# Nanobody loops on the mRNA interferase RelE/StbE

The target is the mRNA interferase RelE/StbE from Halanaerobiales.

Target sequence: MKLKFHPEVKNDIDNLDGSVKPRLKSTLNKIKRSPELGKPLGNKSGIDLSGCLKIYFYRKKYRVVYQIMNEEEVMVWSVGKREDQVVYISAYKRILEKGR

Starting nanobody: EVQLVESGGGLVQPGGSLRLSCAASGFRVLYRRMAWFRQAPGKEREFVAESRLKYSPTYGASVVGRFTMSRDDSKNTVYLQMNSLRAEDTAVYYCAAGNNPPFNKDYPYWGQGTLVTVSS

Modelled complex:
């Protein structure tokens, strides 16, 4: 599988502490190898992420929101801390922007 | 080359059951949104069922409770179990494949269809 990243994911990664980045790299490799292992997302409070998956990492404090586009390609939409909704809101806005 | 091949259609009595299969090649059903549609003569194509990875299937109102969609990812095949068949279920049934949402509702790949006739 090839990973593609929304351009703003660079900022998501840059906002992570240095200790988190190696764990993110490991998690991205897991997604690349077995993307179907993520947990499905849905529609919550008007934020509809149906068709996207998430994987937690670093003691479940962080998560990656991604989408299997087809058998060749996975799109990473956002990365962020579990404790806030920013990761889901960012993914949703980025998906809407690309769908226009 | 992407191909979808439906099979299992035929003549069945009202109240009977039939199982349709859709064998896919050129892509993996595991990573695709898969669907069944049907079209009776002179009518618009009607949504029947949809399956996506890790989600429960969804169904059209006219078939919910009677039809069950499933997948066998190891055989690259999707199925439609049709129970309690009625004359109004007579149609050509099509298998379709698309990318996963959230945006793309389109099904760019279609099979040739298999005829189901429900008649006494």
């Amino acid at each position: 599988m090839k990973l593609k990243f929304h351009p703003e994911v660079k900022n998501d990664i840059d906002n992570l502490d240095g200790s988190v980045k190696p764990r993110l790299k490991s998690t991205l490799n897991k997604i690349k190898r077995s993307p179907e292992l993520g947990k499905p997302l849905g529609n919550k409070s008007g934020i509809d992420l149906s068709g996207c998956l998430k994987i937690y990492f670093y003691r479940k404090k962080y998560r990656v929101v991604y989408q299997i586009m087809n058998e060749e390609e996975v799109m990473v939409w956002s990365v962020g801390k579990r404790e806030d909704q920013v990761v889901y809101i960012s993914a949703y806005k980025r998906i809407l922007e690309k769908g226009r | 080359e992407v191909q979808l091949v439906e099979s299992g259609g035929g003549l069945v009595q009202p109240g009977g059951s039939l199982r349709l299969s859709c064998a896919a090649s050129g892509f993996r059903v595991l990573y695709r949104r898969m669907a069944w549609f049907r079209q009776a003569p002179g009518k618009e194509r009607e949504f029947v069922a949809e399956s996506r990875l890790k989600y429960s299937p969804t169904y059209g109102a006219s078939v919910v409770g009677r039809f069950t969609m499933s997948r066998d990812d190891s055989k690259n095949t999707v199925y439609l179990q049709m129970n309690s068949l009625r004359a109004e279920d007579t149609a050509v049934y099509y298998c379709a494949a698309g990318n996963n949402p959230p945006f793309n509702k389109d099904y760019p790949y279609w099979g040739q269809g298999t005829l189901v006739t429900v008649s006494s």

Every structure here is a computer model, and every verdict on binding is a prediction drawn from such models, not a measurement.

## CDR1 and the end of CDR3

The first design combined two mutations in the binder, Tyr31 to Pro in CDR1 and Phe103 to Asp in CDR3 (residues are counted straight along each chain). With both in place, the binder plausibly bound the target worse, so the starting nanobody remained the template. Tyr31 had packed on the target's Met1, Pro35, Ile68 and Glu71 and hydrogen-bonded to its Glu36, while Phe103 had packed on the target's Ile95 and Leu96. The model did not place either replacement reliably. Proline has neither the ring nor the hydroxyl of tyrosine, and aspartate brings charge to a greasy contact; either change, or both, may have hurt.

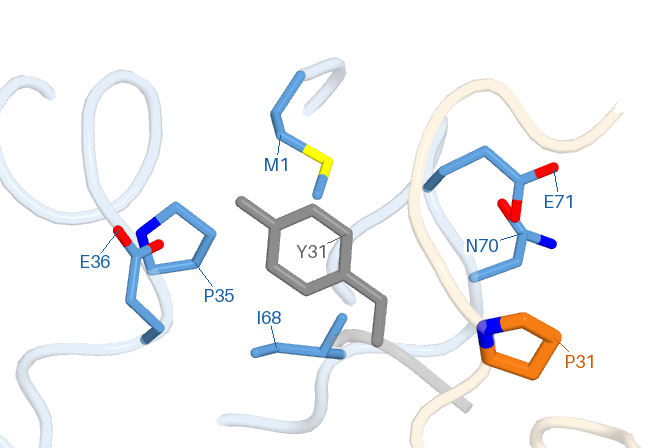
Tyr31 to Pro, laid onto the earlier pose, with the target's Met1, Pro35, Glu36, Ile68, Asn70 and Glu71; the old side chain is gray, the new one orange and the target blue. Here and below, any dashes link polar atoms that lie close in one sampled model; the text counts only contacts that most of the models share.

## CDR2 beside the target's loops, CDR1 beside its acids

The next design carried Gly26 to Gln in CDR1 and Tyr55 to Leu in CDR2. Together they were expected to strengthen the complex by a large margin, and both were carried into the template. Residue 26 made only a marginal contact with the target's Glu71 before and after. Tyr55 had packed on Pro40 and Gly51, with side-chain hydrogen bonds to the backbone of Leu41, Gly51 and Cys52; Leu55 simply packed on Ser50 and Gly51. Elsewhere, Leu30 and Tyr31 gained packing on Glu36, and Tyr31 also reached Asn70, but Phe103 lost Ile95 and Leu96, and Asn100 lost its backbone hydrogen bond to Gln67. This mixed exchange does not account for so large a predicted gain, nor does it show which mutation mattered.

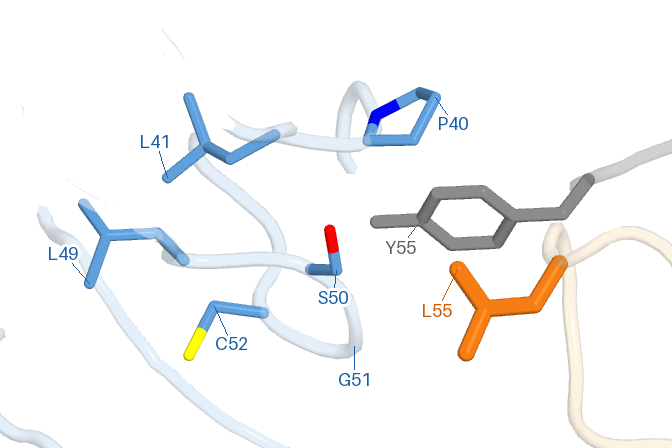
Tyr55 to Leu, with the target's Pro40, Leu41, Leu49, Ser50, Gly51 and Cys52.

Tyr31 to Asp was then tried alone. Given this mutation, the variant was expected to fall far short of the template, which stayed unchanged. Tyr31 now packed on the target's Met1, Pro35, Glu36, Ile68, Asn70 and Glu71 and hydrogen-bonded to Glu36. Asp31 had no dependable modelled position. The likely problem is twofold: the aromatic surface is gone, and a negative charge sits near two target glutamates.

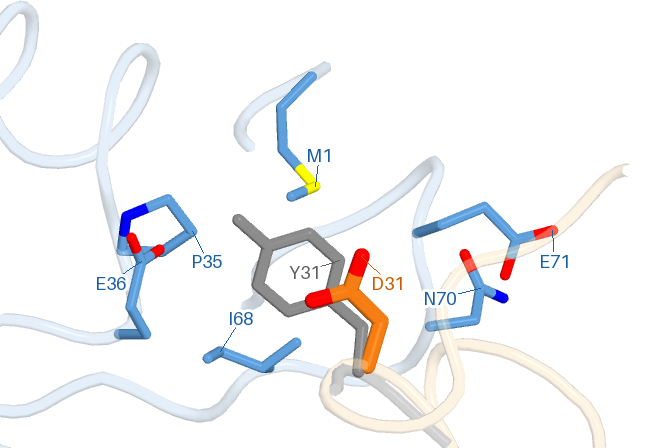
Tyr31 to Asp, laid onto the earlier pose, with the target's Met1, Pro35, Glu36, Ile68, Asn70 and Glu71.

## CDR3 over the target's strands

A single CDR3 mutation followed, Pro101 to Tyr. Binding was likely to be better with it, and Tyr101 joined the template. Pro101 had offered only a backbone hydrogen bond to the target's Gln67. Tyr101 packed on Met69 and Glu73 and hydrogen-bonded to Asn70 and Glu73. Nearby, Asn100 regained its backbone bond to Gln67, Pro102 packed on Met69 and Phe103 on Leu96, at the cost of Leu55's packing on Gly51 and a hydrogen bond from Asn99 to Asn70. Tyrosine probably suits this spot because its ring can cover Met69 while its hydroxyl meets polar neighbors.

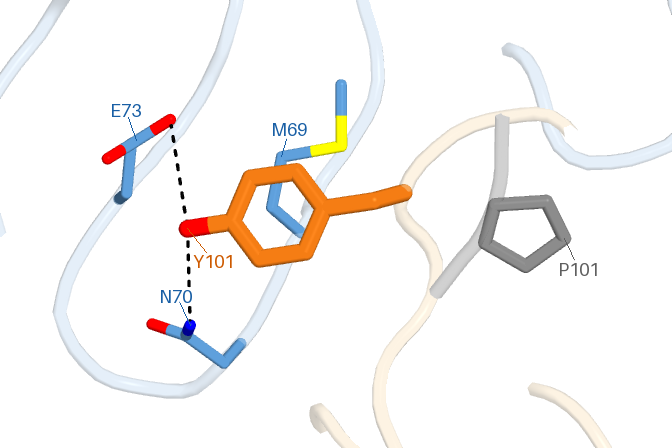
Pro101 to Tyr, with the target's Met69, Asn70 and Glu73.

## CDR2 and CDR1 around Glu36

Lys54 to Ala, in CDR2, came next. Against the template, it likely lost on binding, and Lys54 was kept. The lysine side chain had hydrogen-bonded to the backbone of the target's Glu36 and Gly38 and packed on Pro40. Ala54 kept only the Pro40 contact, though Leu55 regained Gly51. In this setting, the missing polar contacts may explain the predicted loss.

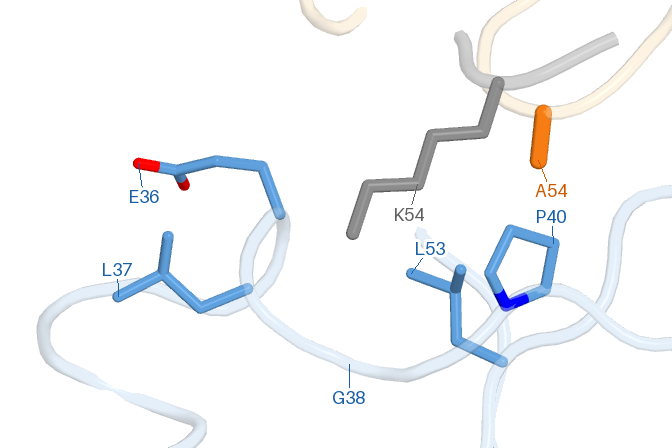
Lys54 to Ala, with the target's Glu36, Leu37, Gly38, Pro40 and Leu53.

Another design paired Tyr31 to Asp with Asn100 to Thr. The binder plausibly bound the target much worse, and the template stood. Asn100 had been busy: its side chain hydrogen-bonded to the backbone of Ile68, its backbone bonded to Gln67 and to the backbone of Met69, and it packed on Met69. Neither new residue was placed with confidence. Asp31 alone had already been predicted to cause a large loss, so this result says little about Thr100.

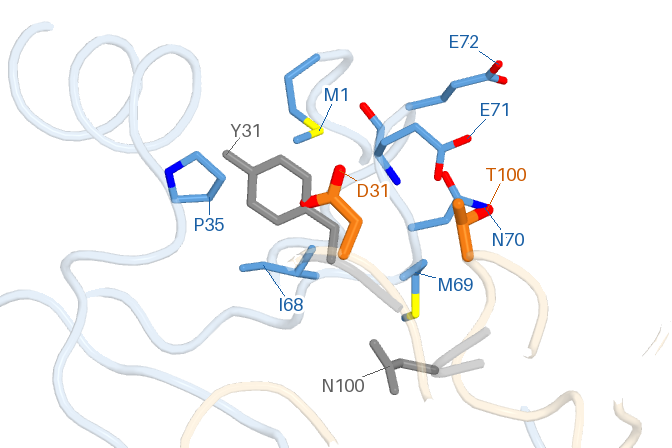
Tyr31 to Asp and Asn100 to Thr, laid onto the earlier pose, with the target's Met1, Pro35, Ile68, Met69, Asn70, Glu71 and Glu72.

Leu55 to Ala was tested by itself. It was expected to weaken the complex, and leucine stayed in the template. Leu55 had only grazed the target's Gly51, and Ala55 made no lasting contact at all. So small a change does not really explain the predicted drop.

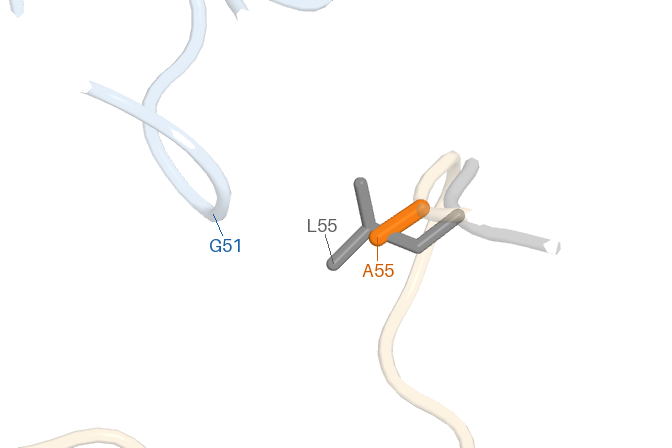
Leu55 to Ala, with the target's Gly51.

Two CDR1 mutations were then made together, Phe27 to Ser and Tyr31 to Ser. The variant was expected to fall far short of the template, which did not change. Phe27 had packed on the target's Glu71, next to the broad Tyr31 contact, and neither serine was reliably placed. Serine keeps a hydroxyl but has no ring, so lost aromatic packing is a reasonable suspect, with the two positions' shares unresolved.

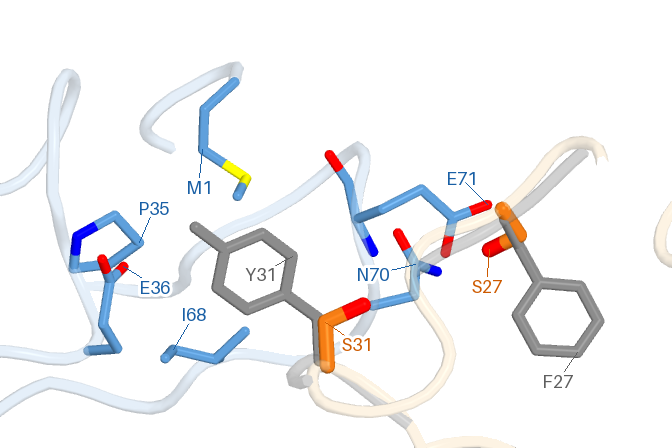
Phe27 to Ser and Tyr31 to Ser, laid onto the earlier pose, with the target's Met1, Pro35, Glu36, Ile68, Asn70 and Glu71.

A gentler CDR1 pair was Tyr31 to Phe with Arg32 to Tyr. Binding was nevertheless likely to be much poorer, and both original residues stayed. Phe31 held on to Ile68 and Glu71 but lost the hydrogen bond to Glu36 and the packing on Met1, Pro35, Glu36 and Asn70. Tyr32 packed on Asn70 and Glu71, without the salt bridge Arg32 had made with Glu71. Arg28 gained a backbone hydrogen bond to Glu71, while Tyr101 lost its packing on Glu73 and Pro102 its packing on Trp77. The lost hydroxyl and the lost positive charge may both have counted.

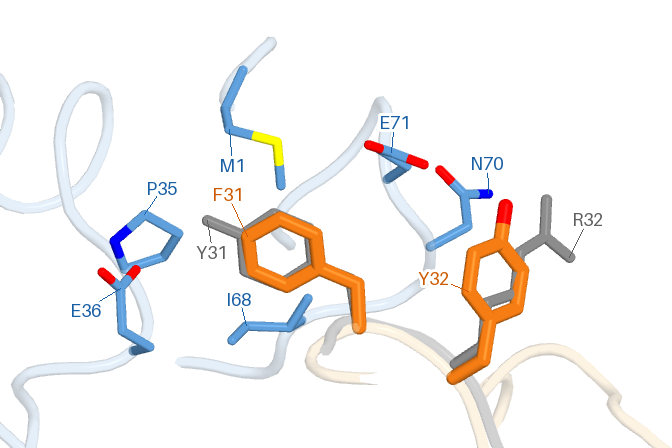
Tyr31 to Phe and Arg32 to Tyr, with the target's Met1, Pro35, Glu36, Ile68, Asn70 and Glu71.

## CDR2 with CDR3

Lys54 to Ala returned alongside Asn99 to Ser and Phe103 to Gly. Against the template, the trio likely lost on binding and was set aside. Ala54 again kept Pro40 without the lysine's hydrogen bonds. Residue 99 touched Met69 only lightly either way, Gly103 gave up packing on Leu96 and most of that on Gly99, and Tyr101 lost its hydrogen bond to Asn70. The missing lysine contacts may have contributed, as when Ala54 was tried alone.

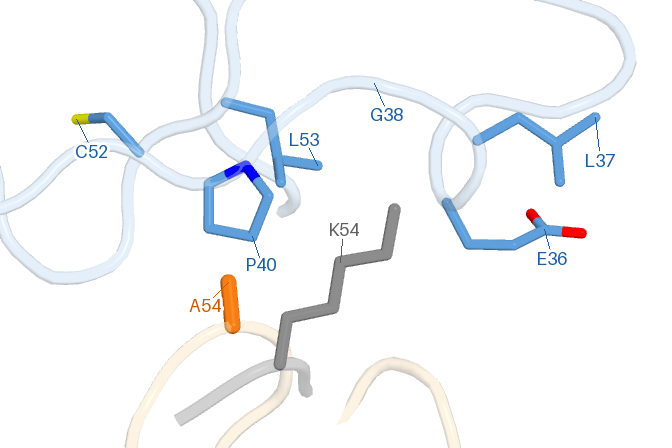
Lys54 to Ala, with the target's Glu36, Leu37, Gly38, Pro40, Cys52 and Leu53.

Next, Lys54 to Ala and Asn99 to Ser were joined by Met34 to Ile in CDR1. The binder plausibly bound much worse, and the template held. Residue 34 had no steady contact with the target before or after. Ala54 and Ser99 behaved as before, Leu55 regained Gly51, and Tyr101 lost both its hydrogen bond to Asn70 and its packing on Glu73. These contacts do not explain why the predicted loss was so large.

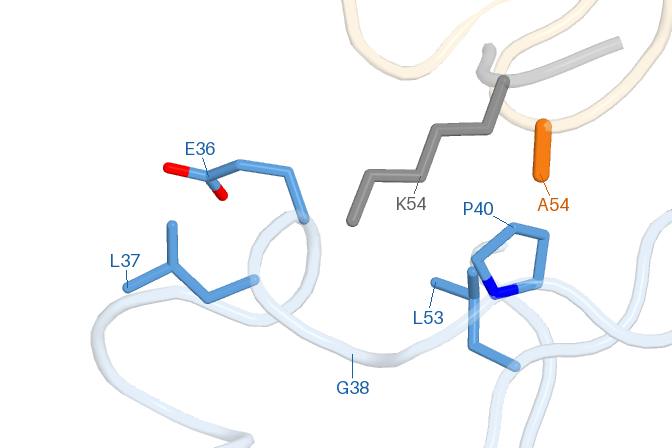
Lys54 to Ala, with the target's Glu36, Leu37, Gly38, Pro40 and Leu53.

The following design joined Lys54 to Ala, Leu55 to Ala and Phe103 to Gly. The set was expected to strengthen the complex greatly, and all three entered the template. Ala54 packed on the target's Pro40, Gly51 and Leu53 and formed a backbone-to-backbone hydrogen bond with Gly51. Ala55 packed on Ser50, the Arg52 side chain hydrogen-bonded to the backbone of Ser50, and Pro102 gained Lys98. In exchange, Tyr31 lost its packing on Glu36 but not its hydrogen bond, Asn100 lost its bond to Gln67, Tyr101 lost its bond to Asn70, and Gly103 only brushed Gly99. Two small neighboring residues may have let CDR2 sit closer to the target. Ala54 and Ala55 had each been predicted to hurt alone, so the gain belongs to the combination.

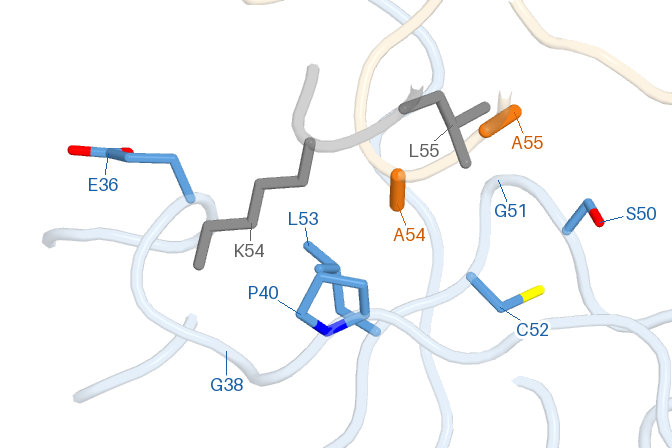
Lys54 to Ala and Leu55 to Ala, with the target's Glu36, Gly38, Pro40, Ser50, Gly51, Cys52 and Leu53.

## CDR1 beside Glu71

Arg32 to Leu was tried alone. Given this mutation, the variant was expected to fall short of the template, so arginine stayed. Its salt bridge with the target's Glu71 gave way to a faint touch from Leu32. Phe27 gained packing on Glu71, but Tyr31 lost Asn70. Leucine carries no charge to answer the glutamate, which probably outweighed the new packing.

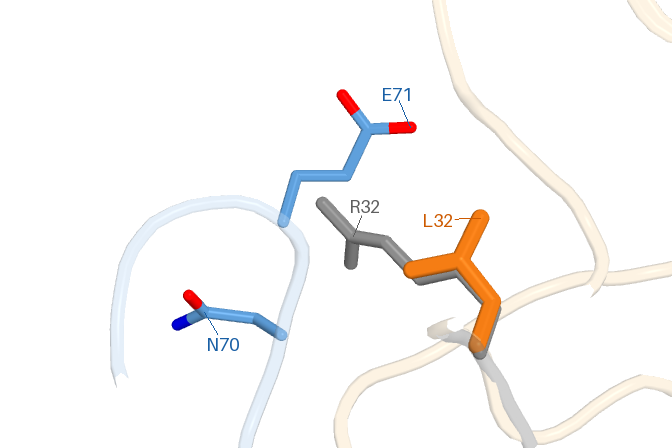
Arg32 to Leu, with the target's Asn70 and Glu71.

Leu30 to Pro and Arg32 to Glu were then made together. Binding was likely to be much poorer, and neither was kept. Leu30 had packed on Glu36 and Arg32 had paired with Glu71; neither replacement found a trustworthy place. Glu32 would set like charge near Glu71, a plausible cause, although Pro30 could share the blame.

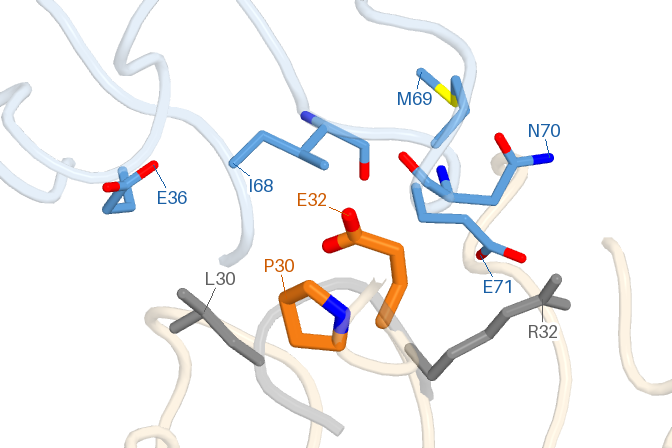
Leu30 to Pro and Arg32 to Glu, laid onto the earlier pose, with the target's Glu36, Ile68, Met69, Asn70 and Glu71.

## Arg52 and its neighbors

Arg52 to His in CDR2 was combined with Pro102 to Asp in CDR3. Against the template, the pair likely lost heavily on binding and was dropped. Arg52 had hydrogen-bonded to the backbone of Ser50, and Pro102 had packed on Met69, Trp77, Ile95 and Lys98. Neither new side chain was confidently placed. A charged aspartate is a poor substitute for proline's nonpolar surface there, but the effect of His52 was not separated.

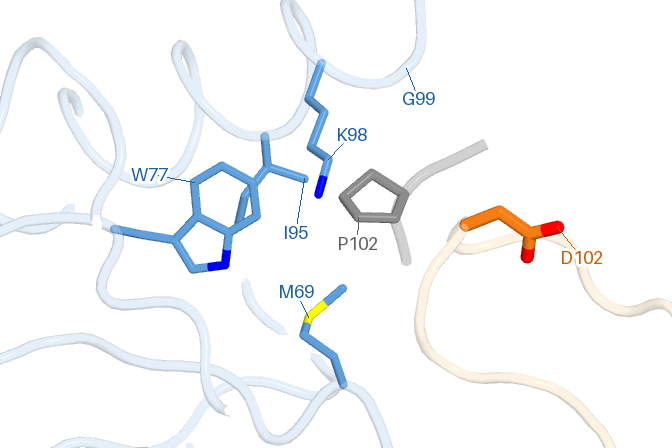
Pro102 to Asp, with the target's Met69, Trp77, Ile95, Lys98 and Gly99.

A triple followed: Leu30 to Arg, Tyr31 to Val and Tyr101 to Glu. The binder plausibly bound far worse, and the template was unchanged. Arg30 kept its packing on Glu36 and added a salt bridge, as did Arg28, which also gained a backbone hydrogen bond to Glu71; Asn100 regained its bond to Gln67. Against this, Val31 lost Met1 and the hydrogen bond to Glu36, Leu53 lost Glu36, and Glu101 kept Met69 but put like charge near Glu73. The new salt bridges evidently did not make up for the rest in the prediction.

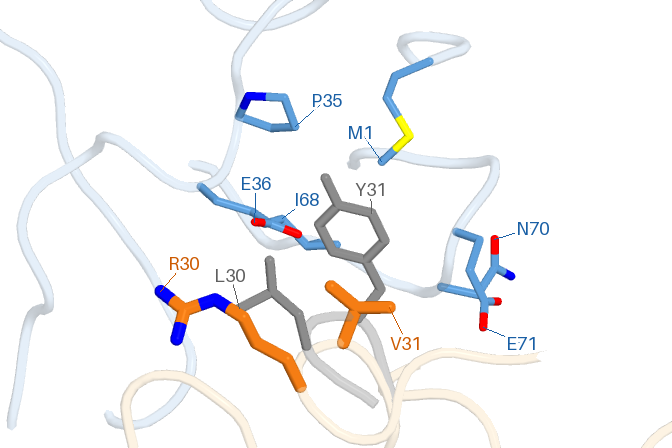
Leu30 to Arg and Tyr31 to Val, with the target's Met1, Pro35, Glu36, Ile68, Asn70 and Glu71.

Arg52 to Tyr and Ala54 to Leu were both placed in CDR2. They were expected to weaken the complex severely, and the template kept Arg52 and Ala54. No reliable contacts were modelled for either replacement. The bulkier Leu54 may not fit where alanine sat close to Pro40, Gly51 and Leu53, but Tyr52 also removed the arginine's bond to Ser50.

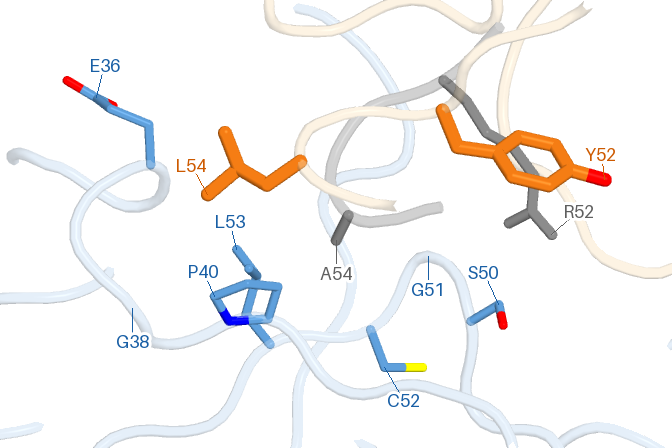
Arg52 to Tyr and Ala54 to Leu, with the target's Glu36, Gly38, Pro40, Ser50, Gly51, Cys52 and Leu53.

The last design paired Tyr31 to Val with Arg52 to Lys. The variant was expected to fall far short of the template, which was left as it stood. The modelled binder shifted, neither new residue kept a steady contact, and Leu30 and Leu53 both lost Glu36. Lys52 preserved the positive charge, so charge alone did not hold the pose; losing the tyrosine may have mattered more, though the pair cannot settle it.

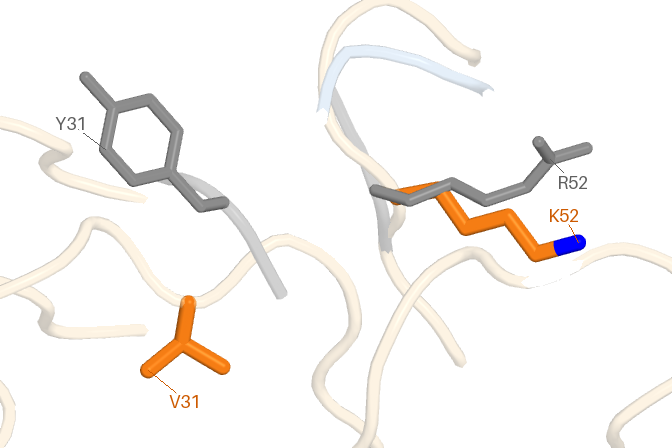
Tyr31 to Val and Arg52 to Lys, with the old binder laid onto the new pose and no target residue close enough to be drawn.

## The overall best

The best design overall was the one that brought in Ala54, Ala55 and Gly103, on top of Gln26 and Tyr101. It was predicted to bind far better than the starting nanobody.

Final sequence: EVQLVESGGGLVQPGGSLRLSCAASQFRVLYRRMAWFRQAPGKEREFVAESRLAASPTYGASVVGRFTMSRDDSKNTVYLQMNSLRAEDTAVYYCAAGNNYPGNKDYPYWGQGTLVTVSS

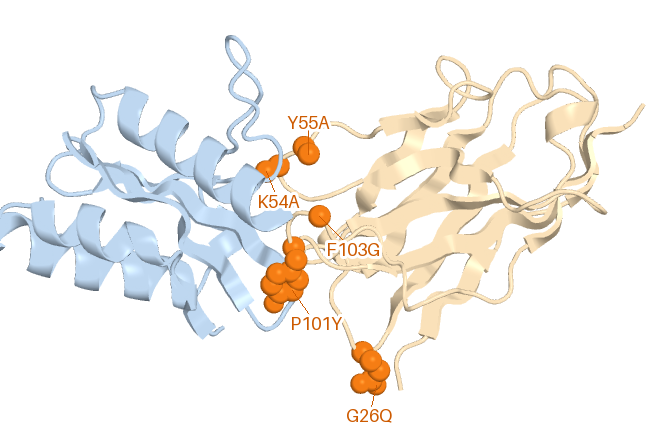
The whole final complex, with the target pale blue, the binder pale orange and the side chains that differ from the start as orange spheres.

## What this target wants from a binder

The predictions favor a tyrosine at binder position 31, where a ring can pack on the target's Met1 and Ile68 and a hydroxyl can reach Glu36. Every replacement tried there fared worse, though only aspartate was tested alone. Position 32 favors arginine to pair with Glu71; removing its charge with leucine was predicted to cost binding by itself.

In CDR3, Tyr101 was favored for covering Met69 and bonding to Glu73. Asn100 and the nonpolar Pro102 also appear to carry the interface, but their replacements were only tested in company.

In CDR2, the predictions favor small residues at 54 and 55 together, close to Pro40, Ser50 and Gly51, alongside Gly103. They do not favor either alanine alone in the earlier template. Arg52 looks worth keeping for its bond to Ser50, with the same caution about paired mutations.

Above all, the predictions advise against adding acidic side chains to this surface, where the target already presents Glu36, Glu71 and Glu73. Every design that introduced one was predicted to bind worse, although only Asp31 was isolated.